A proline sits in a loop just beyond a helix of the target, a nuclear transport factor 2 family protein from Micromonospora. Its ring closes back onto the backbone, making a small, stiff, nonpolar landmark at the site considered here.

The target sequence is: MTTENKSIVGRALAGLVDTGDVDTLASFLSEDFTHHRADSSTSTKAQWLAAVRAALGPTAGMRVDILHLLADGDHVVVHSRRRLPDAGPEIVVVDVLRIADGFIAEVWEIIEPAGQAAANGAWWAAAA

The starting design, a helical minibinder of 64 residues, is: MSFDERAEELYDEARRELEEAKARGDDDDGSDDARFVRLAFRVASRSGKIDLFFAIIAIWAARR

Predicted starting complex, target first:
């Protein structure tokens, strides 16, 4: 189960990263797929896929390095570093994915800008 | 303020910065897409709103 779930997520990511094929990505998502952002806002499957499709051109050449791919039960965690070319922006991303019936049913995504990590970490220190 | 309204505000800020950079004659050898993406990242990051980064890009893609 956990090996299968990691394979599902790995193939979904590879399809998007390597080919930009949003239709293949869509085939990995359940019909009731929900994408959650760190501010608790959400997107439906259709809304999220439209946003992904719109971003492909402007983010062309983005490199994704998977640092950790972990699974426990129905959940997969992807820890990645993503960089745009030509001295472009770098982000660290954590995606928590819930798999149901062989499909990705939910994703919770946390994005951290790499250049802002020290300032964002000061959340604990600023209170001192 | 809604997610969409916040994304629109940051989009407008990044778009204005792109226009200002072009008016100054700053030579950035990137395409307008690449330049906008860098500005959207900067604007979203300094505002503590990185979760809007891709939303800003989607607005740009629809309007460019």
């Amino acid at each position: 189960m956990t090996t299968e779930n990691k394979s599902i997520v790995g193939r979904a990511l590879a399809g998007l990263v390597d080919t930009g094929d949003v239709d293949t990505l869509a085939s990995f998502l359940s019909e009731d797929f929900t994408h959650h952002r760190a501010d608790s806002s959400t997107s439906t499957k259709a809304q999220w896929l439209a946003a992904v499709r719109a971003a492909l051109g402007p983010t062309a050449g983005m490199r994704v390095d998977i640092l950790h791919l972990l699974a426990d039960g129905d959940h997969v965690v992807v820890h990645s570093r993503r960089r745009l070319p030509d001295a472009g922006p770098e982000i660290v991303v954590v995606d928590v994915l819930r798999i149901a019936d062989g499909f990705i049913a939910e994703v919770w995504e946390i994005i951290e800008p790499a250049g802002q990590a020290a300032a964002n970490g000061a959340w604990w220190a600023a209170a001192a | 303020m809604s997610f969409d309204e916040r994304a629109e505000e940051l989009y407008d800020e990044a778009r204005r910065e792109l226009e200002e950079a072009k008016a100054r004659g700053d030579d950035d050898d990137g395409s307008d897409d690449a330049r906008f993406v860098r500005l959207a990242f900067r604007v979203a990051s300094r505002s503590g709103k990185i979760d809007l980064f891709f939303a800003i890009i989607a607005i740009w893609a629809a309007r460019r």

All structures and binding effects here are computed predictions, with nothing measured by experiment. Each trial makes one or more swaps in the binder, working from the best design so far.

Trial 1 makes F41Y+A61G, in the binder's second and third helices. The starting design has no reliably modelled position on the target, so the old contacts are unknown. Once F41Y+A61G is made, the predicted interaction is greatly strengthened, and both swaps are carried forward. Y41 lies against the target's P89, I91 and P113, while G61 just grazes the target's A54 and the loop proline, P58. Either the added hydroxyl or the removed methyl could be responsible, and this trial cannot separate them.

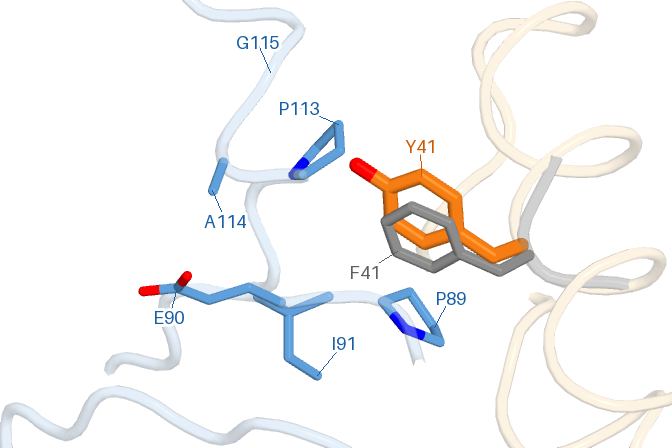
F41Y is shown with the old side chain in gray, the new one in orange, and target residues including P89, I91 and P113 in blue. Dashes in these pictures mark polar contacts in a single prediction; the description keeps to bonds found in a majority of the models.

Trial 2 makes L18F in the first helix, where the leucine has no lasting contact with the target. In the L18F variant, predicted binding is about as strong as in the best design so far, and L18 stays. The phenylalanine makes no lasting contact either, which probably explains why its extra bulk matters so little.

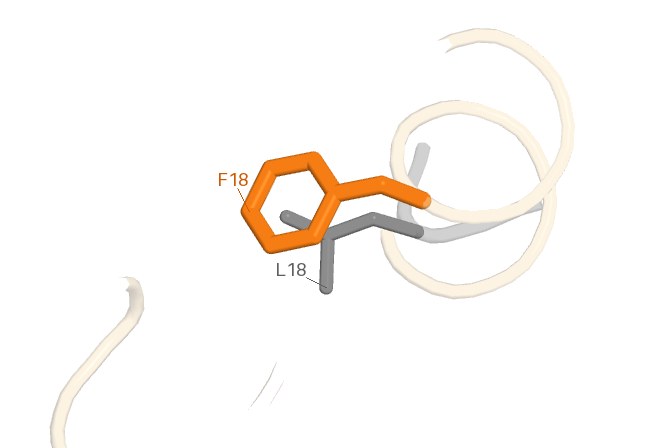
L18F is shown with no target residue near enough to be drawn.

Trial 3 makes W60F in the third helix, where the tryptophan rests on the target's P58. With W60F, the binder is predicted to underperform the best design so far. The phenylalanine still meets that proline. Aromatic faces pair well with proline rings, and the broader tryptophan may cover this one more fully.

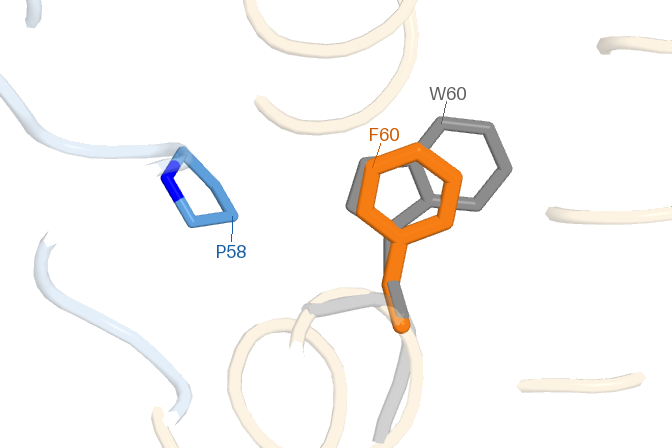
W60F is shown beside the target's P58.

Trial 4 makes D33P early in the second helix, where the aspartate also touches the target's P58. In terms of predicted binding, D33P is a large step backward from the best design so far. The binder can no longer be placed with confidence. Proline removes a charge and a backbone NH, so it might disturb the local structure, though there are no contacts to check this against.

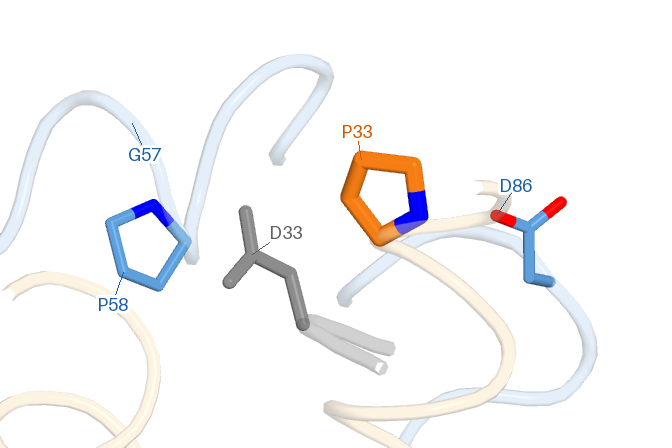
D33P is overlaid on the earlier design's pose, near the target's G57, P58 and D86.

Trial 5 makes I57V+G61F in the third helix. I57 lies against the target's A55, P58 and T59, and G61 skims its A54 and P58. Once these swaps are made, the predicted interaction is severely undermined, and no dependable arrangement remains. Valine may leave a gap, or phenylalanine may crowd a close approach to the target, but neither can be blamed alone.

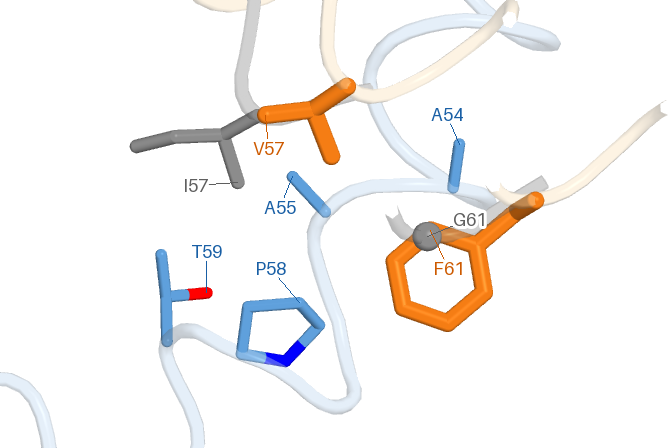
I57V+G61F is shown with the target's A54, A55, P58 and T59.

Trial 6 makes Y41M, replacing the ring that covers the target's P89, I91 and P113. In the Y41M variant, binding is predicted to be about as strong as in the best design so far, which keeps Y41. Methionine reaches both prolines but not I91. Elsewhere, binder D51 gains contact with target R37 and a hydrogen bond to the backbone of target A38, while binder F53 and F54 lose target I91 and M62, respectively. A flexible nonpolar chain can apparently stand in for the ring.

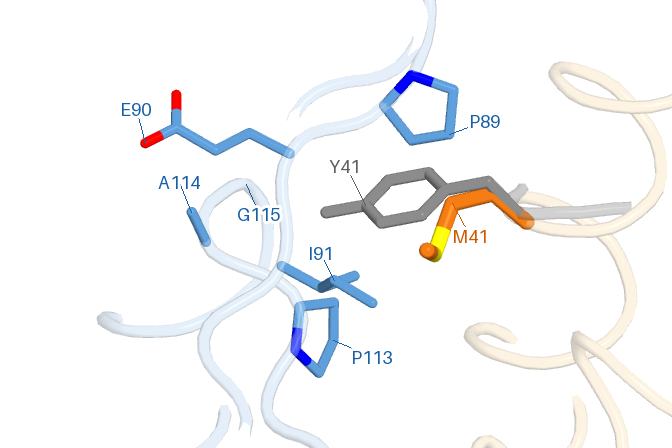
Y41M is shown with target residues including P89, I91 and P113.

Trial 7 makes D33S, at the aspartate beside the target's P58. With D33S, the binder is predicted to fall far short of the best design so far. Serine still touches the proline, but binder F53 loses target I91 and binder R64 loses target P58. These distant changes suggest that aspartate helps set how the whole binder sits.

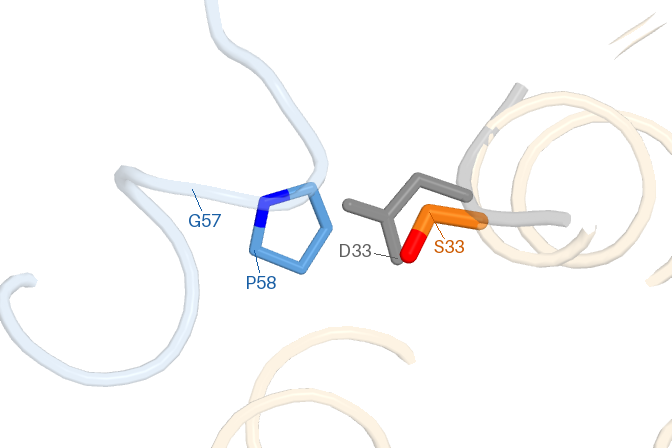
D33S is shown next to the target's G57 and P58.

Trial 8 makes Y41W+F54I. Y41 covers the target's P89, I91 and P113, while F54, in the third helix, nestles among its M62, I91 and I111. For predicted binding, the pair is a major setback relative to the best design so far. The complex can no longer be modelled reliably. Tryptophan may be too bulky, or the shorter, branched isoleucine may fail to span the hydrophobic patch.

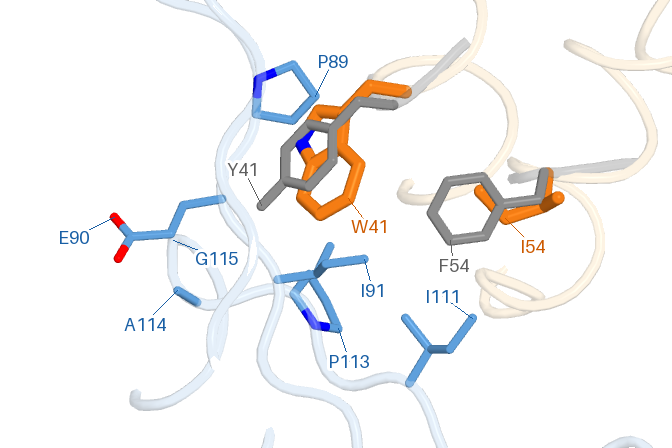
Y41W+F54I is shown with target residues including P89, I91, I111 and P113.

Trial 9 makes F53A+F54N in the third helix. F53 contacts the target's P89 and I91, and F54 its M62, I91 and I111. Once both rings are replaced, the predicted interaction is greatly weakened, and the binder's placement becomes uncertain. A methyl group and a polar amide probably cover this greasy surface poorly, although their separate costs are unknown.

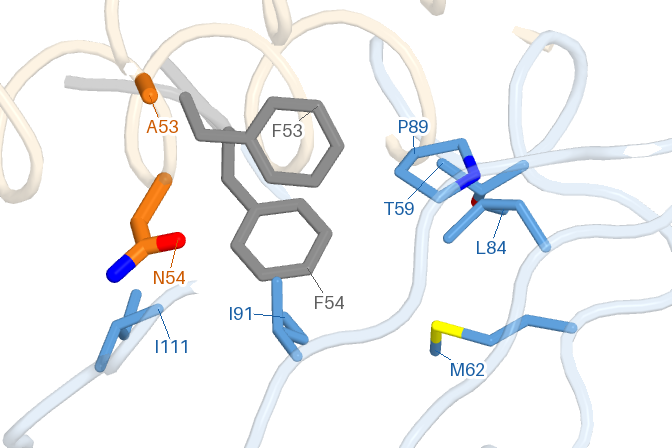
F53A+F54N is overlaid on the earlier design's pose, with target residues including M62, P89, I91 and I111.

Trial 10 makes F3Y+D33F. F3, in the first helix, leans on the target's R37 and S41, and D33 meets its P58. In this variant, predicted binding is far weaker than in the best design so far, with no trustworthy model of the complex. Losing the aspartate could be enough, given the single swaps at that position, but F3Y may contribute.

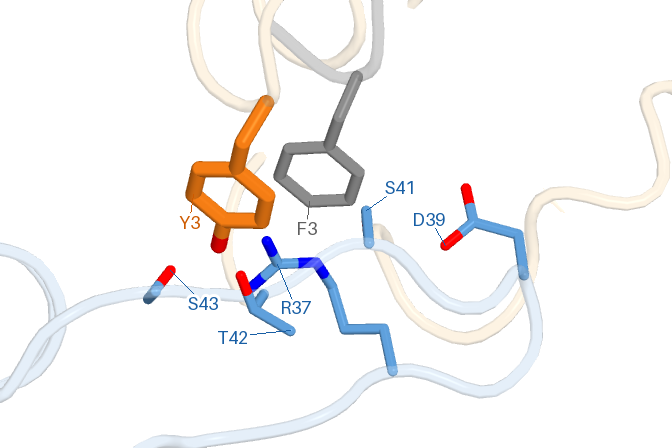
F3Y is shown with target residues including R37, D39 and S41.

Trial 11 makes F3V+Y41P, changing the ring on the target's R37 and S41 and the ring on its P89, I91 and P113. The resulting binder is predicted to underperform the best design so far by a wide margin, and it finds no clear position on the target. Proline within the second helix plausibly distorts it, and valine offers less surface than phenylalanine.

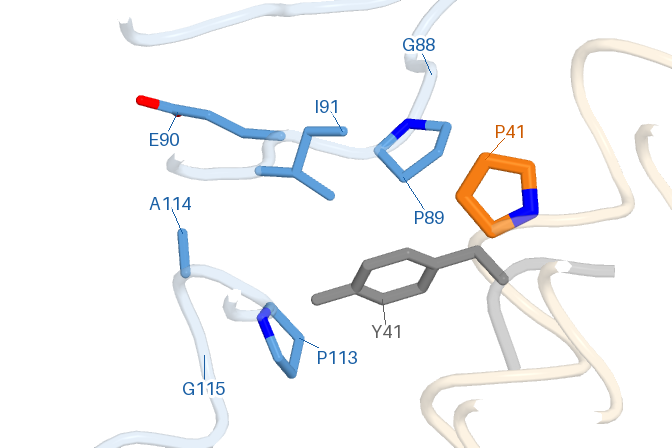
Y41P is overlaid on the earlier design's pose, with target residues including P89, I91 and P113.

Trial 12 makes Y41F, removing the hydroxyl from the ring on the target's P89, I91 and P113. In terms of predicted binding, Y41F is neither a clear gain nor a clear loss, so the best design so far keeps Y41. Phenylalanine touches the same residues. Notice that this variant differs from the start only by A61G, which therefore appears to account for the gain in trial 1. Perhaps even a methyl at binder position 61 crowds the target's A54 and P58, a reading that also fits the variant containing G61F.

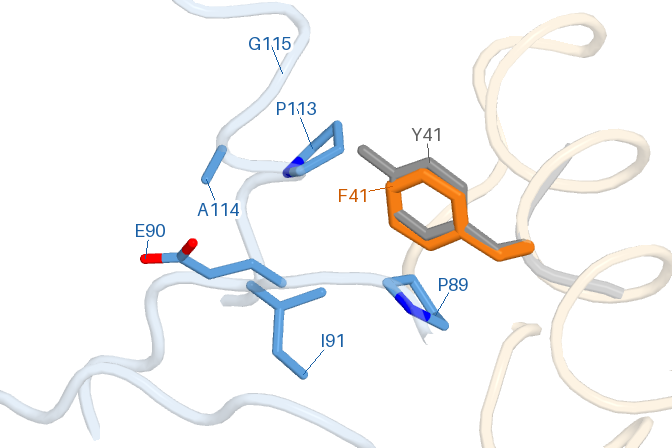
Y41F is shown among target residues including P89, I91 and P113.

Trial 13 makes D33T, again at the aspartate touching the target's P58. Once D33T is made, the predicted interaction is sharply undermined. Threonine keeps that contact, and binder D51 gains a hydrogen bond to the backbone of target A38. However, binder V37, F53 and F54 part from target P89, I91 and M62, respectively. The new hydrogen bond seems a poor trade for that nonpolar packing.

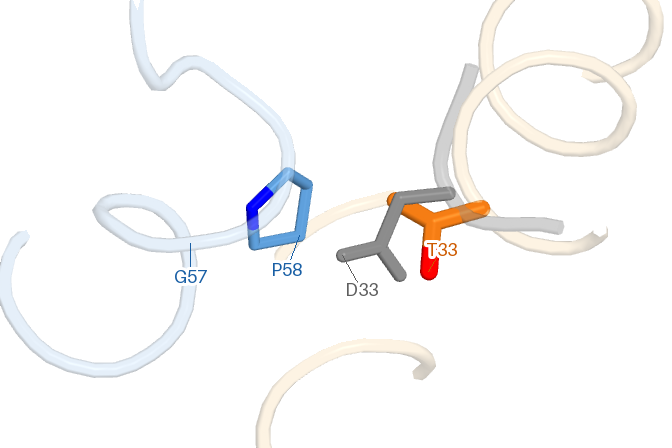
D33T is shown alongside the target's G57 and P58.

Trial 14 makes I50V+R64K. I50, in the third helix, sits against the target's I111 and P113, and R64, at the binder's tail, rests on its partner's P58. In the I50V+R64K variant, predicted binding is weaker than in the best design so far. Valine keeps the same neighbours, lysine only brushes P58, and binder F53 loses target I91. Both swaps preserve chemical character while trimming the side chain, so either may loosen the fit.

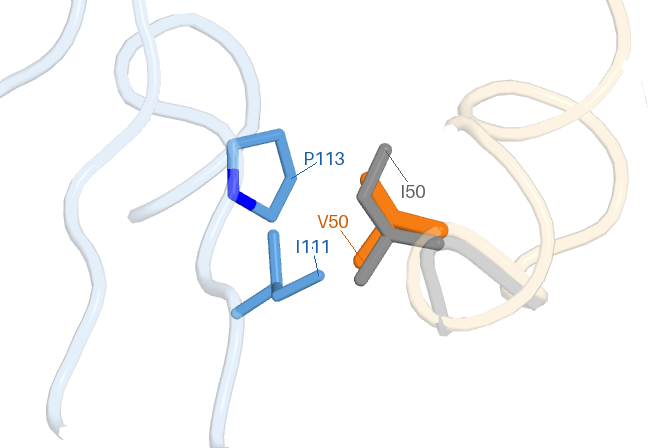
I50V is shown with the target's I111 and P113.

Trial 15 makes R6Y+D33E. R6, in the first helix, forms a salt bridge with the target's D39, and D33 touches the target's P58. With these swaps, the binder is predicted to perform far below the best design so far. Tyrosine makes no stable contact, while glutamate stays on the proline. Binder Y41 gains a hydrogen bond to the backbone of target E90, but binder F53, F54 and I57 lose target I91, M62 and A55, respectively. The missing salt bridge, the longer acid, or both could be the cause.

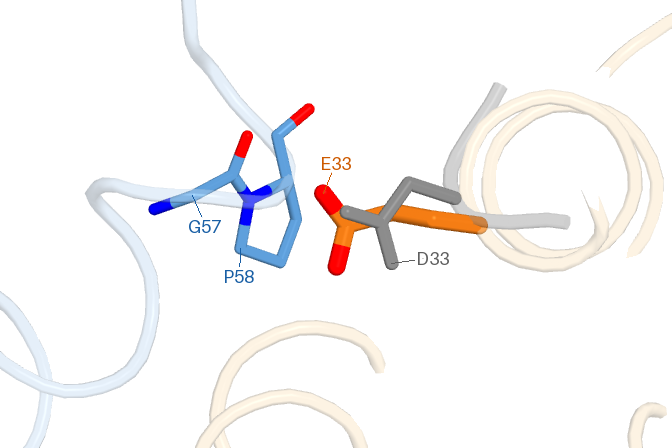
D33E is shown near the target's G57 and P58.

Trial 16 makes I50F+F53Q. I50 contacts the target's I111 and P113, and F53 its P89 and I91. In terms of predicted binding, this is a long step back from the best design so far. F50 reaches further, adding target I91 and E112, but Q53 only grazes target I91 and I111. Binder V37 also loses target P89, and binder F54 loses target M62. The new ring may wedge the surfaces apart, or glutamine may be too polar for this patch.

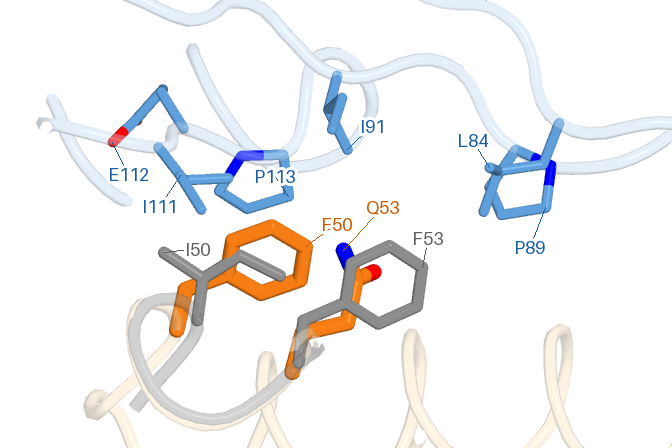
I50F+F53Q is shown with the target's L84, P89, I91, I111, E112 and P113.

Trial 17 makes S45K in the second helix, where serine lightly touches the target's P113 and Q116. Once S45K is made, the predicted interaction remains much as in the best design so far, which keeps S45. Lysine makes fuller contact with both residues. Any benefit may be offset by the cost of restraining its long, flexible chain.

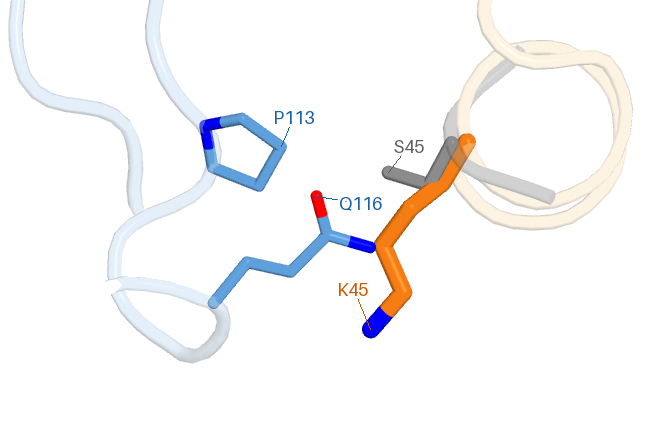
S45K is shown beside the target's P113 and Q116.

Trial 18 makes I50M, at the isoleucine lying on the target's I111 and P113. In the I50M variant, predicted binding is stronger than in the best design so far, and the swap is carried forward. Methionine keeps the same partners, and binder F54 now also reaches target T59. An unbranched, flexible chain may let the third helix settle more snugly. That would fit the valine and phenylalanine variants too, though each carried another swap.

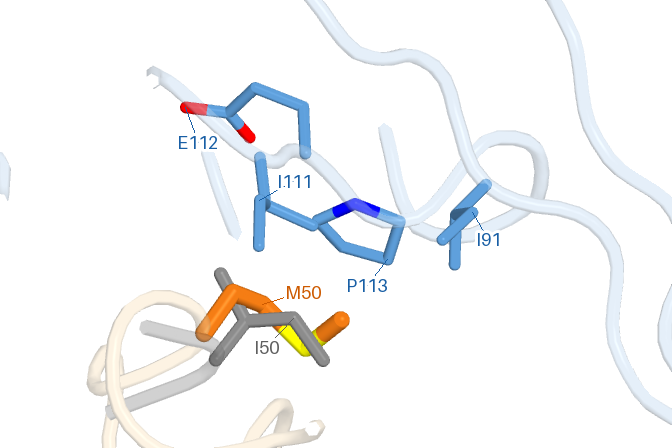
I50M is shown with the target's I91, I111, E112 and P113.

Trial 19 makes F3S+V37I on the design that now includes M50. F3 rests on the target's R37 and S41, while V37, in the second helix, fits among its P58, L84 and P89. With F3S+V37I, the binder is predicted to trail the best design so far by a long way, and its position cannot be modelled confidently. Serine gives up a broad ring, and isoleucine may overfill a tight space; either could be responsible.

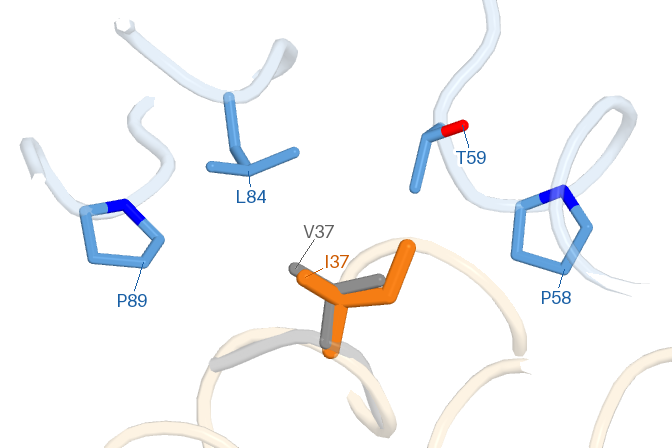
V37I is overlaid on the earlier design's pose, with the target's P58, T59, L84 and P89.

The best design overall comes from trial 18 and carries F41Y+I50M+A61G. It is predicted to bind far better than the start, with a confidently modelled interface.

Its sequence is: MSFDERAEELYDEARRELEEAKARGDDDDGSDDARFVRLAYRVASRSGKMDLFFAIIAIWGARR

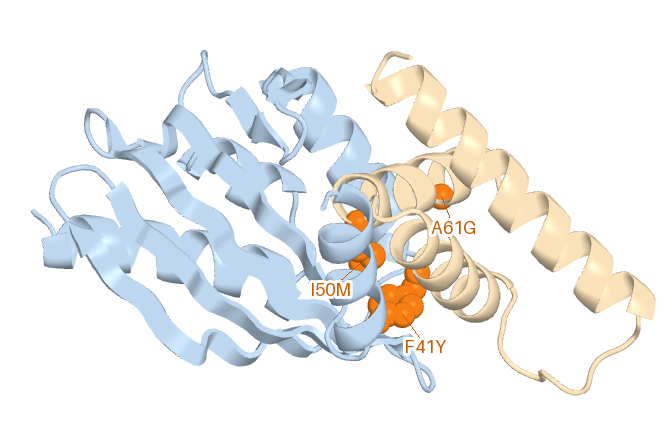
The whole final complex is shown with the target in pale blue, the binder in pale orange, and side chains that differ from the start as orange spheres.

The predictions favor a binder that lays two helices across the target's P58 and the nonpolar surface formed by its L84, P89, I91, I111 and P113. Around P58, they favor glycine at binder position 61, apparently to leave room, tryptophan over phenylalanine at 60, and aspartate at 33, a preference that its direct contact does not explain. Binder V37, I57 and R64 complete the packing there.

Over the target's strands, the predictions favor flexible methionine at binder position 50 and a sizeable hydrophobic side chain at 41, where tyrosine, phenylalanine and methionine serve about equally. Binder F53 and F54 add aromatic cover. Elsewhere, binder F3 lies on target R37 and S41, binder R6 pairs with target D39, and binder R38 hydrogen bonds to the backbone of target D86.

The clearest things to avoid, by these predictions, are a side chain at binder position 61, a smaller ring at 60, and replacement of D33. Small or polar residues at 53 and 54, proline at 41, and changes at 3, 6, 37, 57 or 64 also deserve caution, although that evidence comes only from paired swaps.